# An antibody Fv against a DUF3572 domain

The target was a DUF3572 domain-containing protein from Flavimaribacter sediminis. The site covered several helices and the loops beside them, including the C-terminal tail.

Target sequence: MALCADILSWISANEEMMSRFWALSGLTPETLRDAAAQPGFAAGVFDFLANHEPTLLAYCEDRQISPQTIVNAWYSENGGPLPGANP

Starting heavy and light chains: VH: QVQLVESGGGVVQPGRSLRLSCAASGFTFSKYFMHWVRQAPGKGLEWVAIIWYDGSQKYYADSVKGRFTISRDNSKNTLHLQMNSLRAEDTAIYYCARAAGGIGILQHPWDMAVWGQGTTVTVSS VL: QSVLTQPPSVSEAPRQRVTISCSGSSSNSRHLVINWYQQFPGKAPKLLIYYDDERASGVSDRFSGSKSGTSASLAISGLQSEDEAYYYCAAIDPLRRSVVFGGGTKLTVL

Folding the sequences together gives this model.
């Protein structure tokens, strides 16, 4: 959860990343809190990074975190990569 | 196989109404955001409306706000577009489109990945 | 509502590279997410590129998207006759819950 919250904080500090997040999820600031209480929210936040390598690397560079940390959290929430999740 | 089939198009006079339908098959309809997109003869694409997977939210292009209503019946796997106060500029092929979908919160609502073949609406006197 | 400008047509020889531009008239276009669609005559559109630069499933790596400032581009390398189609950019504003399409570009492979 602490990692998920930090990813969201990072997203909100970057206008382009924030637009990508809203476009991918269909969420807005008004609906985010209720969505965060739903099952699978953390998995979706990790998936946002893990399924787009430039975004993953940008976050990891900014936070000085190994990309493997995100991938491990993603596996922990999802049981591994999800086939056919993107268009 | 995943399929979307539009129906309900026709020729109508200005000021009249039409109701379009889109029949969905081959996927769990209630999991996907749906759109209407239109294309006037010889012109480009124009986005018309989106509806949430559960019907809870609906948004429209400014050109149709107040005249068109998007709706869905998840028990019958159908999407609808009620078009009132039709104008000549509403003449177009109307496509229904399904969002790409995804896992958890990443539903890709704006990525129109599956399209029907369209139904033609002609508004003329 | 934002206006997206695309050239009405572009042409290029087989096996060459072409780019199709998409530009907004507003400084706010940096915040918009750009998708690209392909449409053959008489057919429904097909999603090619989403979120500025991601290829949709099954789309050849000859297609690539990019975005810089207020402009976006679709590049097609190794042009083939079957690439002749109309190409539309679409700008998504997720906070305003709207999509605006560009006017479309007809690609001819000479």
């Amino acid at each position: 959860m602490a990692l998920c919250a930090d990813i969201l904080s990072w997203i909100s500090a970057n206008e382009e990343m924030m637009s990508r997040f809203w476009a991918l999820s269909g969420l807005t600031p008004e609906t985010l809190r209720d969505a965060a209480a739903q099952p699978g929210f953390a998995a979706g936040v990790f998936d946002f990074l893990a399924n787009h390598e430039p975004t993953l690397l940008a976050y990891c560079e900014d936070r000085q975190i190994s990309p493997q940390t995100i991938v491990n959290a993603w596996y922990s929430e999802n049981g591994g990569p999800l086939p056919g999740a993107n268009p | 196989q995943v399929q979307l089939v539009e129906s309900g198009g026709g020729v109508v006079q200005p000021g009249r109404s039409l109701r379009l339908s889109c029949a969905a098959s081959g996927f769990t309809f209630s999991k996907y955001f749906m759109h209407w997109v239109r294309q006037a003869p010889g012109k480009g694409l124009e986005w018309v409306a989106i509806i949430w997977y559960d019907g809870s939210q609906k948004y429209y292009a400014d050109s149709v706000k107040g005249r068109f209503t998007i709706s869905r019946d998840n028990s019958k796997n159908t999407l609808h577009l009620q078009m009132n106060s039709l104008r000549a500029e509403d003449t177009a092929i109307y496509y229904c489109a399904r969002a790409a979908g995804g896992i958890g919160i990443l539903q890709h609502p704006w990525d129109m990945a599956v399209w029907g073949q369209g139904t033609t609406v002609t508004v003329s006197s | 509502q934002s206006v997206l400008t695309q050239p009405p047509s572009v042409s290029e020889a087989p096996r060459q590279r072409v780019t199709i531009s998409c530009s907004g008239s507003s400084s706010n276009s940096r915040h918009l997410v750009i998708n690209w669609y392909q449409q053959f005559p008489g057919k429904a559109p097909k999603l090619l590129i989403y979120y500025d630069d991601e290829r949709a499933s099954g789309v050849s790596d000859r297609f690539s998207g990019s975005k810089s400032g207020t402009s976006a581009s679709l590049a097609i390398s190794g042009l083939q006759s079957e690439d002749e189609a109309y190409y539309y950019c679409a700008a998504i504003d997720p906070l305003r819950r709207s999509v605006v399409f560009g006017g479309g570009t007809k690609l001819t492979v000479l």

The structures and changes in binding described here were all computed, not measured. Numbering runs sequentially along each chain, and residues without a heavy-chain or light-chain label are the target's unless they are the subject of a change.

## CDR-H3 and the light-chain loops

The first design made heavy-chain I103V, at a CDR-H3 residue that grazed the target's A85. It was predicted to bind about as tightly as the start and was not kept. Valine packed against L82 and P83, while light-chain L47 left P87, perhaps an even trade.

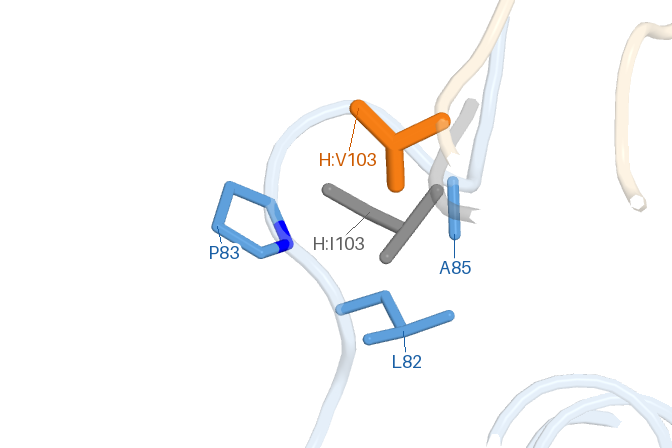
Heavy-chain I103V near target L82, P83 and A85, with the old side chain gray, the new one orange and target residues blue. Each close-up shows one of several predicted models, with close polar atoms joined by dashes; only those that persist from model to model count as bonds in the text.

Heavy-chain I103V was next combined with light-chain R30L/Y50F, where the arginine had brushed E16 and the tyrosine had rested on P87. Predicted affinity was again about the same, and the starting design stood. Valine only skimmed D47, and neither new light-chain residue held a contact, suggesting that the lost contacts were worth little here.

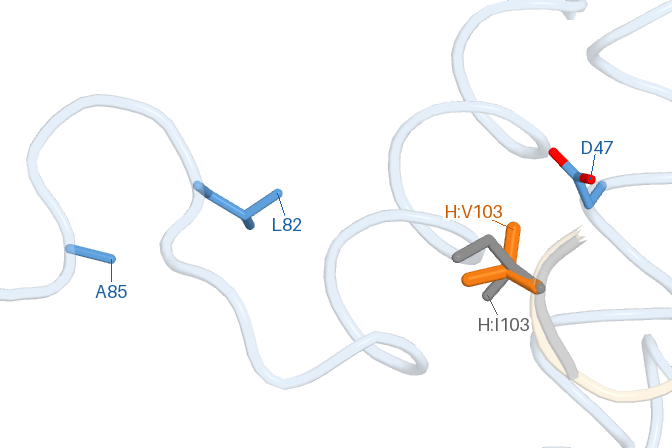
Heavy-chain I103V with target D47, L82 and A85.

Heavy-chain L106K came with light-chain P94T. The leucine had packed on L24, S25 and D47, and the CDR-L3 proline on S19, W22 and A23. Per the model, the pair probably impaired recognition severely. No reliable pose emerged; burying a charge or loosening CDR-L3 could each have been responsible.

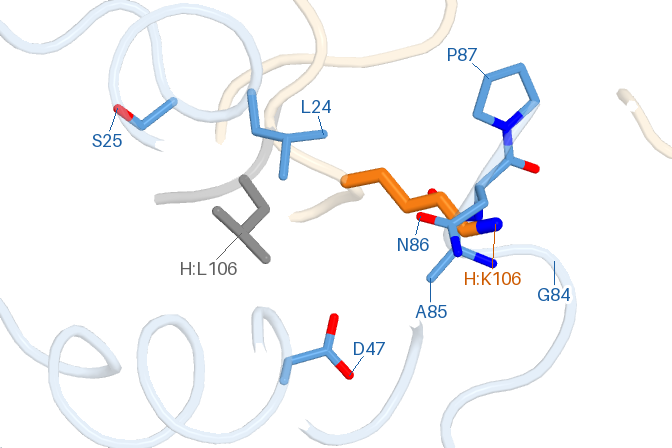
Heavy-chain L106K laid onto the earlier pose, near target L24, S25 and D47.

Heavy-chain G102N replaced a CDR-H3 glycine that lay just within reach of A85. The computed verdict was a loss of binding. The complex could not be placed with confidence, but the loop may have needed glycine's backbone freedom.

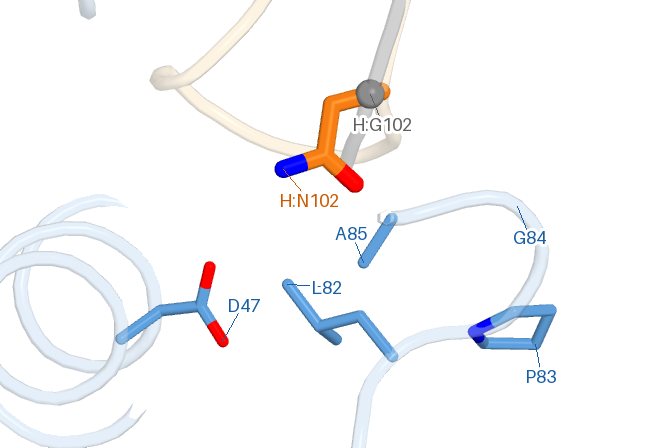
Heavy-chain G102N with target D47 and L82 through A85.

Light-chain Y51R changed a CDR-L2 tyrosine packed against R20 and L24. Against the best design so far, its predicted hold was far looser. There was no dependable pose, though a positive charge beside R20 was a plausible cause.

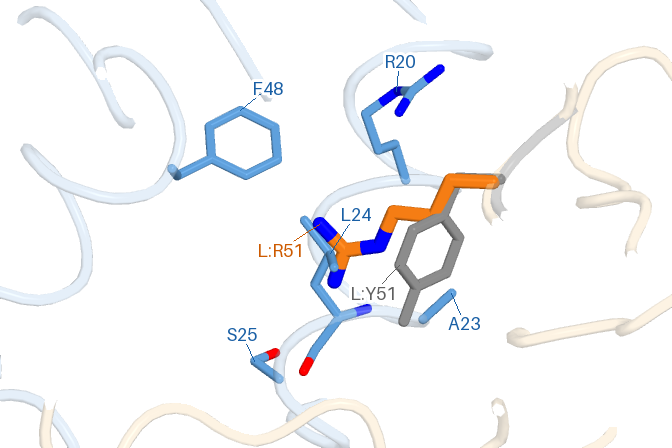
Light-chain Y51R laid onto the earlier pose, near target R20, A23 and L24.

Heavy-chain G101R altered the other CDR-H3 glycine that grazed A85. The model returned impaired binding, with an uncertain pose. As with its neighbour, there may have been little room for a side chain.

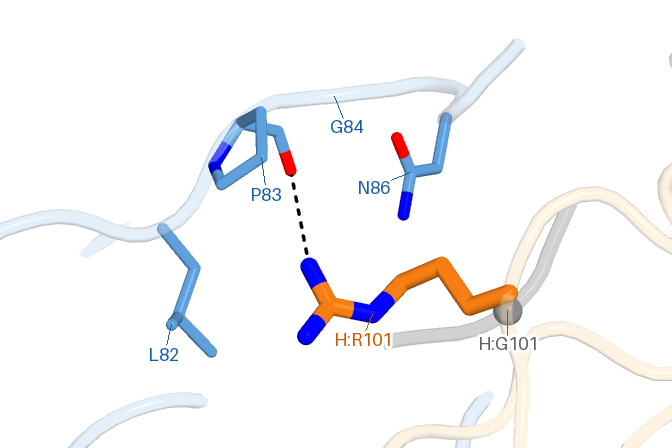
Heavy-chain G101R with target L82, P83, G84 and N86.

## CDR-L2 against R20 and L24

Light-chain Y51Q returned to the tyrosine on R20 and L24. This sequence was predicted to bind more tightly and became the best design so far. Glutamine touched the same residues, so the contacts did not explain the gain; a slimmer, uncharged side chain may simply have fitted better.

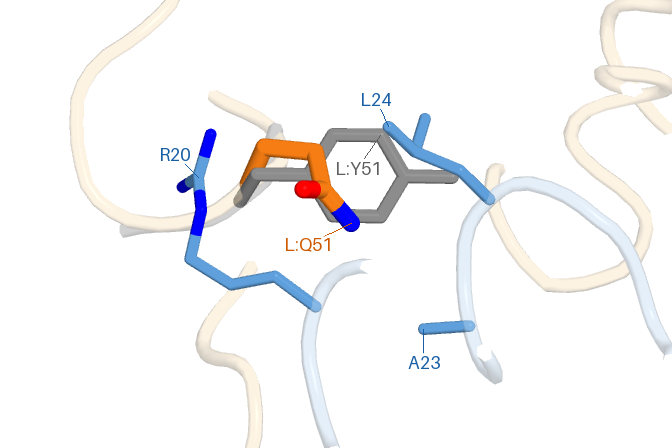
Light-chain Y51Q with target R20, A23 and L24.

Light-chain Q51V/E54Y changed that glutamine along with a glutamate that packed on and hydrogen-bonded to H52. Expected affinity rose, and both changes were carried forward. Valine kept the packing and added a backbone hydrogen bond to R20, while tyrosine spread over R20, L24 and H52. Light-chain Y50 also reached L24. Better coverage of that leucine probably helped, though neither change could be credited alone.

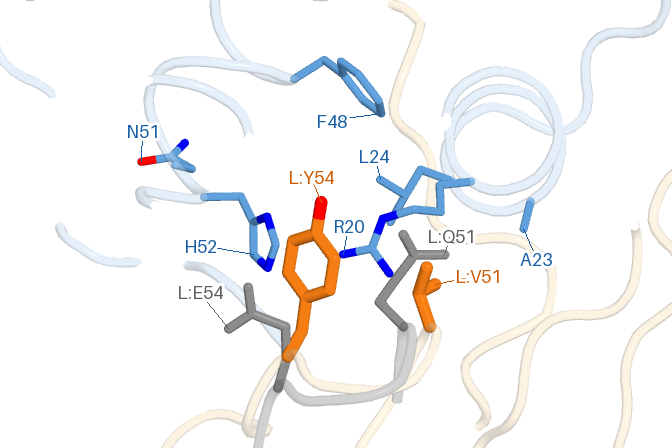
Light-chain Q51V/E54Y with target R20, L24, F48 and H52.

## The helix around W22 and the tail

Light-chain P94W replaced the proline resting on W22 and A23. In the model, recognition suffered badly. Tryptophan reached S19, W22, T28 and P29, but light-chain L95 lost W22, light-chain H31 lost its hydrogen bond to S19, and heavy-chain I105 left G44. The large ring probably wedged its neighbours away.

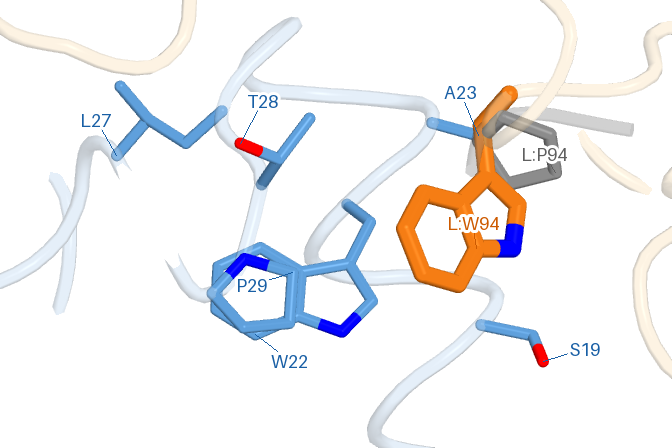
Light-chain P94W with target S19, W22, A23, T28 and P29.

Light-chain Y50W enlarged a framework tyrosine that spanned L24 and P87. The prediction was a large loss of binding. Tryptophan kept only L24, and light-chain Y54 came off R20 and L24, which suggested crowding.

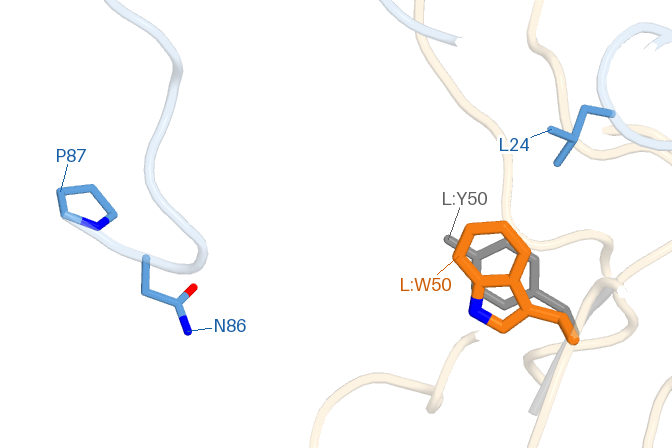
Light-chain Y50W with target L24, N86 and P87.

Heavy-chain P109V was paired with light-chain A56L. The proline had packed on S25 and G26, and the alanine had brushed P87. The modelled grip was much looser than that of the best design so far. Valine retained only G26, leucine found no steady partner, and both heavy-chain A100 and light-chain Y50 lost P87. Either change might have unsettled the tail.

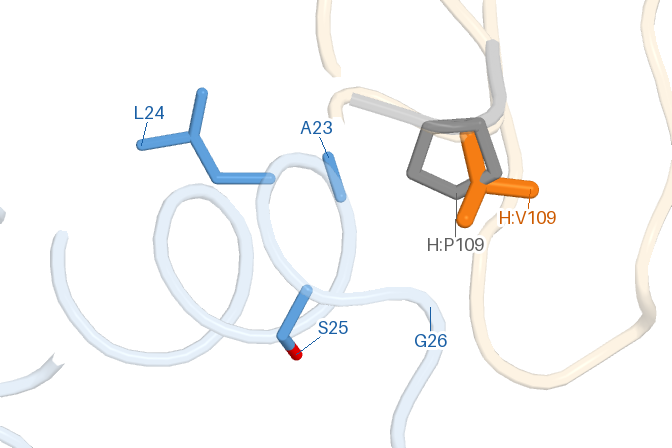
Heavy-chain P109V with target A23 through G26.

## Around R20, E15 and T28

Light-chain V51Y/R97Q restored the tyrosine where valine had met R20 and L24, and replaced a CDR-L3 arginine hydrogen-bonded to T28. The model gave greatly impaired binding. Tyrosine packed on R20, L24 and H52 without the backbone hydrogen bond, light-chain D53 lost its salt bridge to R20, and glutamine hardly reached T28. The bulk at position 51 may have disturbed CDR-L2, but the two effects were not separated.

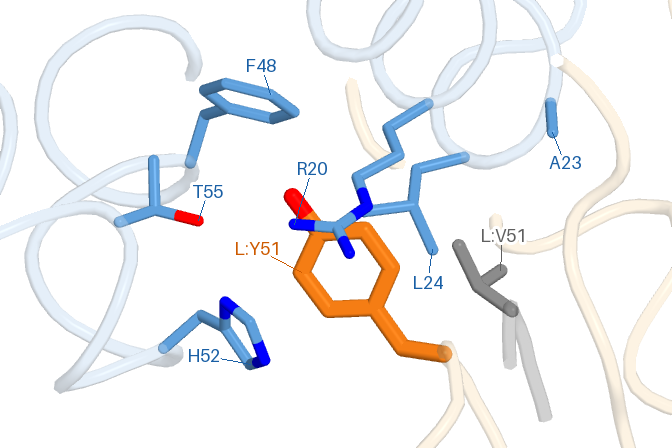
Light-chain V51Y with target R20, L24, F48 and H52.

Light-chain H31K changed a CDR-L1 histidine that made a backbone hydrogen bond to S19. The sequence was predicted to bind more tightly, and the lysine was kept. It packed against E15 and formed a salt bridge with it, so a longer, reliably positive side chain probably suited this acidic spot.

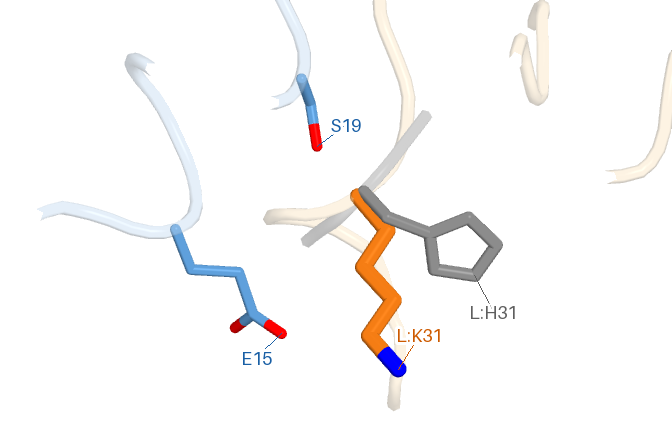
Light-chain H31K with target E15 and S19.

Heavy-chain H108F came with light-chain R30Y/V33Y. The histidine had touched P87 and made a main-chain hydrogen bond with L24, the arginine had a backbone hydrogen bond to S19, and the valine packed on R20 and A23. Predicted affinity fell sharply, and no trustworthy pose remained. Tyrosine might have been too large for the valine's place, but no change was tested alone.

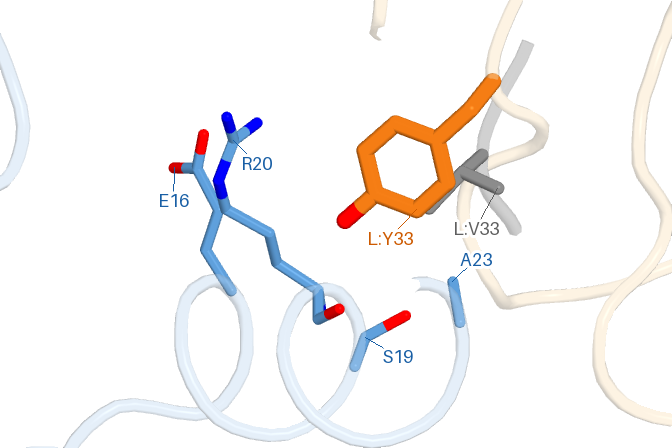
Light-chain V33Y with target E16, S19, R20 and A23.

## CDR-H3 and CDR-L2 across the site

Heavy-chain P109I/D111W was combined with light-chain R30K. The proline had sat on S25 and G26, the aspartate had skimmed L24 and P87, and the arginine had bonded to S19. According to the model, recognition was probably much poorer. Tryptophan packed on A23 and L24, but lysine merely brushed E16, and isoleucine lost S25, as valine had. That repeated loss hinted that proline shaped the loop, although both replacements came with other changes.

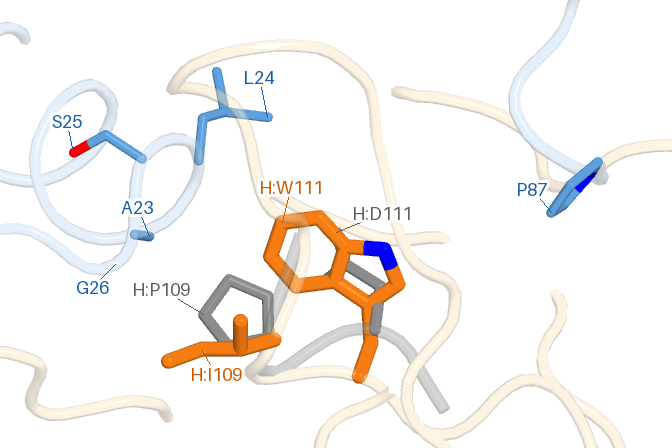
Heavy-chain P109I/D111W with target A23 through G26 and P87.

Light-chain D53G removed an aspartate that formed a salt bridge with R20 and hydrogen-bonded to H52. The computed result was a loss of binding. Glycine held no steady contact, light-chain V51 lost its hydrogen bond to R20, and light-chain Y54 left L24. The carboxylate seemed to anchor this stretch of CDR-L2.

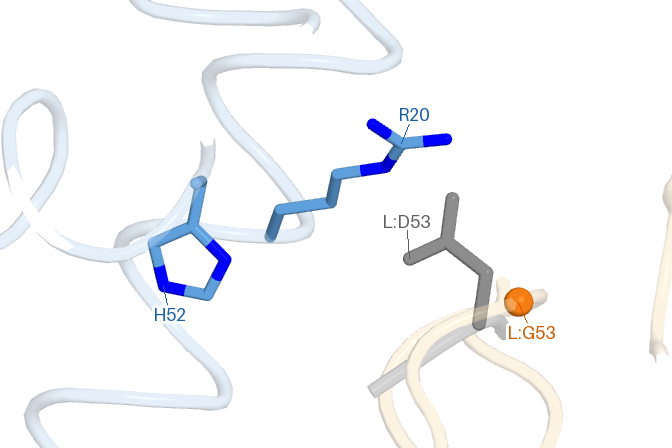
Light-chain D53G with target R20 and H52.

Light-chain D53Y/P94S changed the same aspartate and the proline on W22 and A23. Its predicted hold was looser than that of the best design so far. Tyrosine packed on R20 and hydrogen-bonded to H52, and serine kept the proline's packing while bonding to the W22 backbone. The missing salt bridge was a likely cause, as with glycine, though the serine may have contributed.

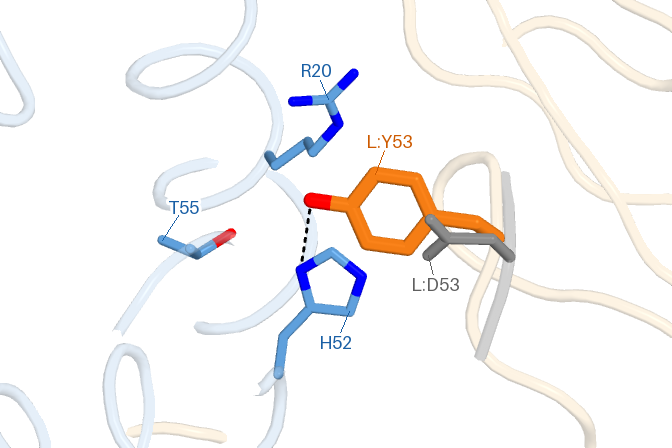
Light-chain D53Y with target R20, H52 and T55.

Heavy-chain F33H/A99S/I103R changed three residues that had no steady target contact at this stage. The model indicated improved binding, and all three were kept. Histidine and serine still made no steady contact, but arginine formed a salt bridge with D47, packed on N78 and L82, and hydrogen-bonded to the G80 backbone. Heavy-chain W52 and light-chain R97 also reached G26. The arginine was the likeliest contributor, with reach and charge that valine had lacked, but it was never tested alone.

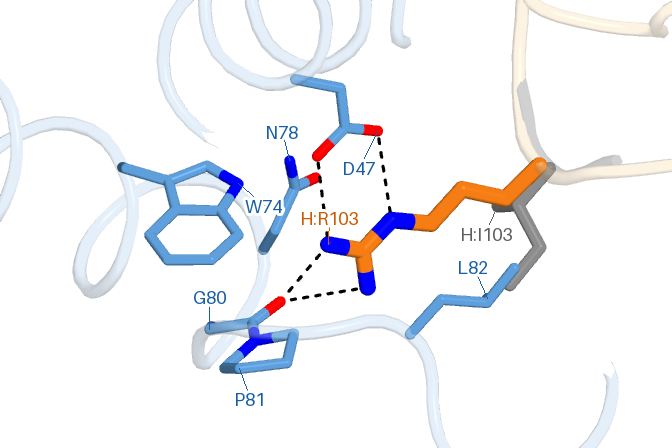
Heavy-chain I103R with target D47, N78, G80 and L82.

## What the target wants

The best design overall carried heavy-chain F33H/A99S/I103R and light-chain H31K/Y51V/E54Y. It was predicted to bind far better than the start, with a confidently modelled interface.

Final sequences: VH: QVQLVESGGGVVQPGRSLRLSCAASGFTFSKYHMHWVRQAPGKGLEWVAIIWYDGSQKYYADSVKGRFTISRDNSKNTLHLQMNSLRAEDTAIYYCARSAGGRGILQHPWDMAVWGQGTTVTVSS VL: QSVLTQPPSVSEAPRQRVTISCSGSSSNSRKLVINWYQQFPGKAPKLLIYVDDYRASGVSDRFSGSKSGTSASLAISGLQSEDEAYYYCAAIDPLRRSVVFGGGTKLTVL

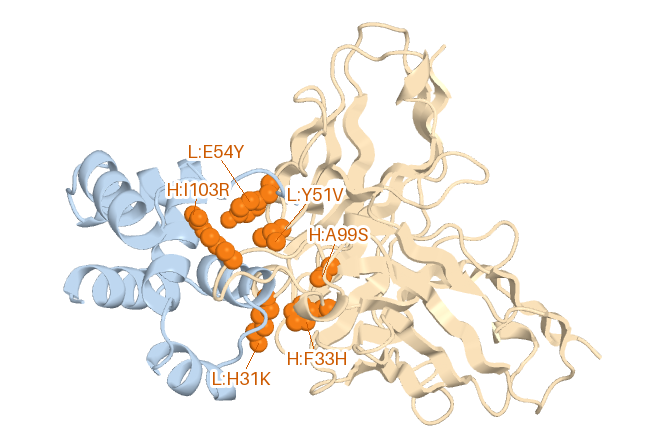
The final complex, with the target pale blue, the binder pale orange and side chains that differ from the start as orange spheres.

The predictions favored a hydrophobic centre supplied by CDR-H3. Heavy-chain I105 lay against F21, L27, F41 and G44, heavy-chain L106 against L24, S25, D47 and F48, and the backbone of heavy-chain Q107 and H108 hydrogen-bonded to L24. On the light chain, they favored a compact, uncharged residue at 51 between tyrosines at 50 and 54, all meeting L24.

Around that centre they favored complementary charges: light-chain D53 at R20, heavy-chain R103 at D47, and light-chain K31 near E15, although the lysine showed only packing in the final model.

They argued against arginine at light-chain 51, tryptophan at light-chain 50 or 94, and loss of the light-chain D53 carboxylate. They also favored keeping heavy-chain G101 and G102 and light-chain P94, and, less certainly, heavy-chain P109. Extra bulk often added contacts of its own while apparently displacing more useful ones nearby.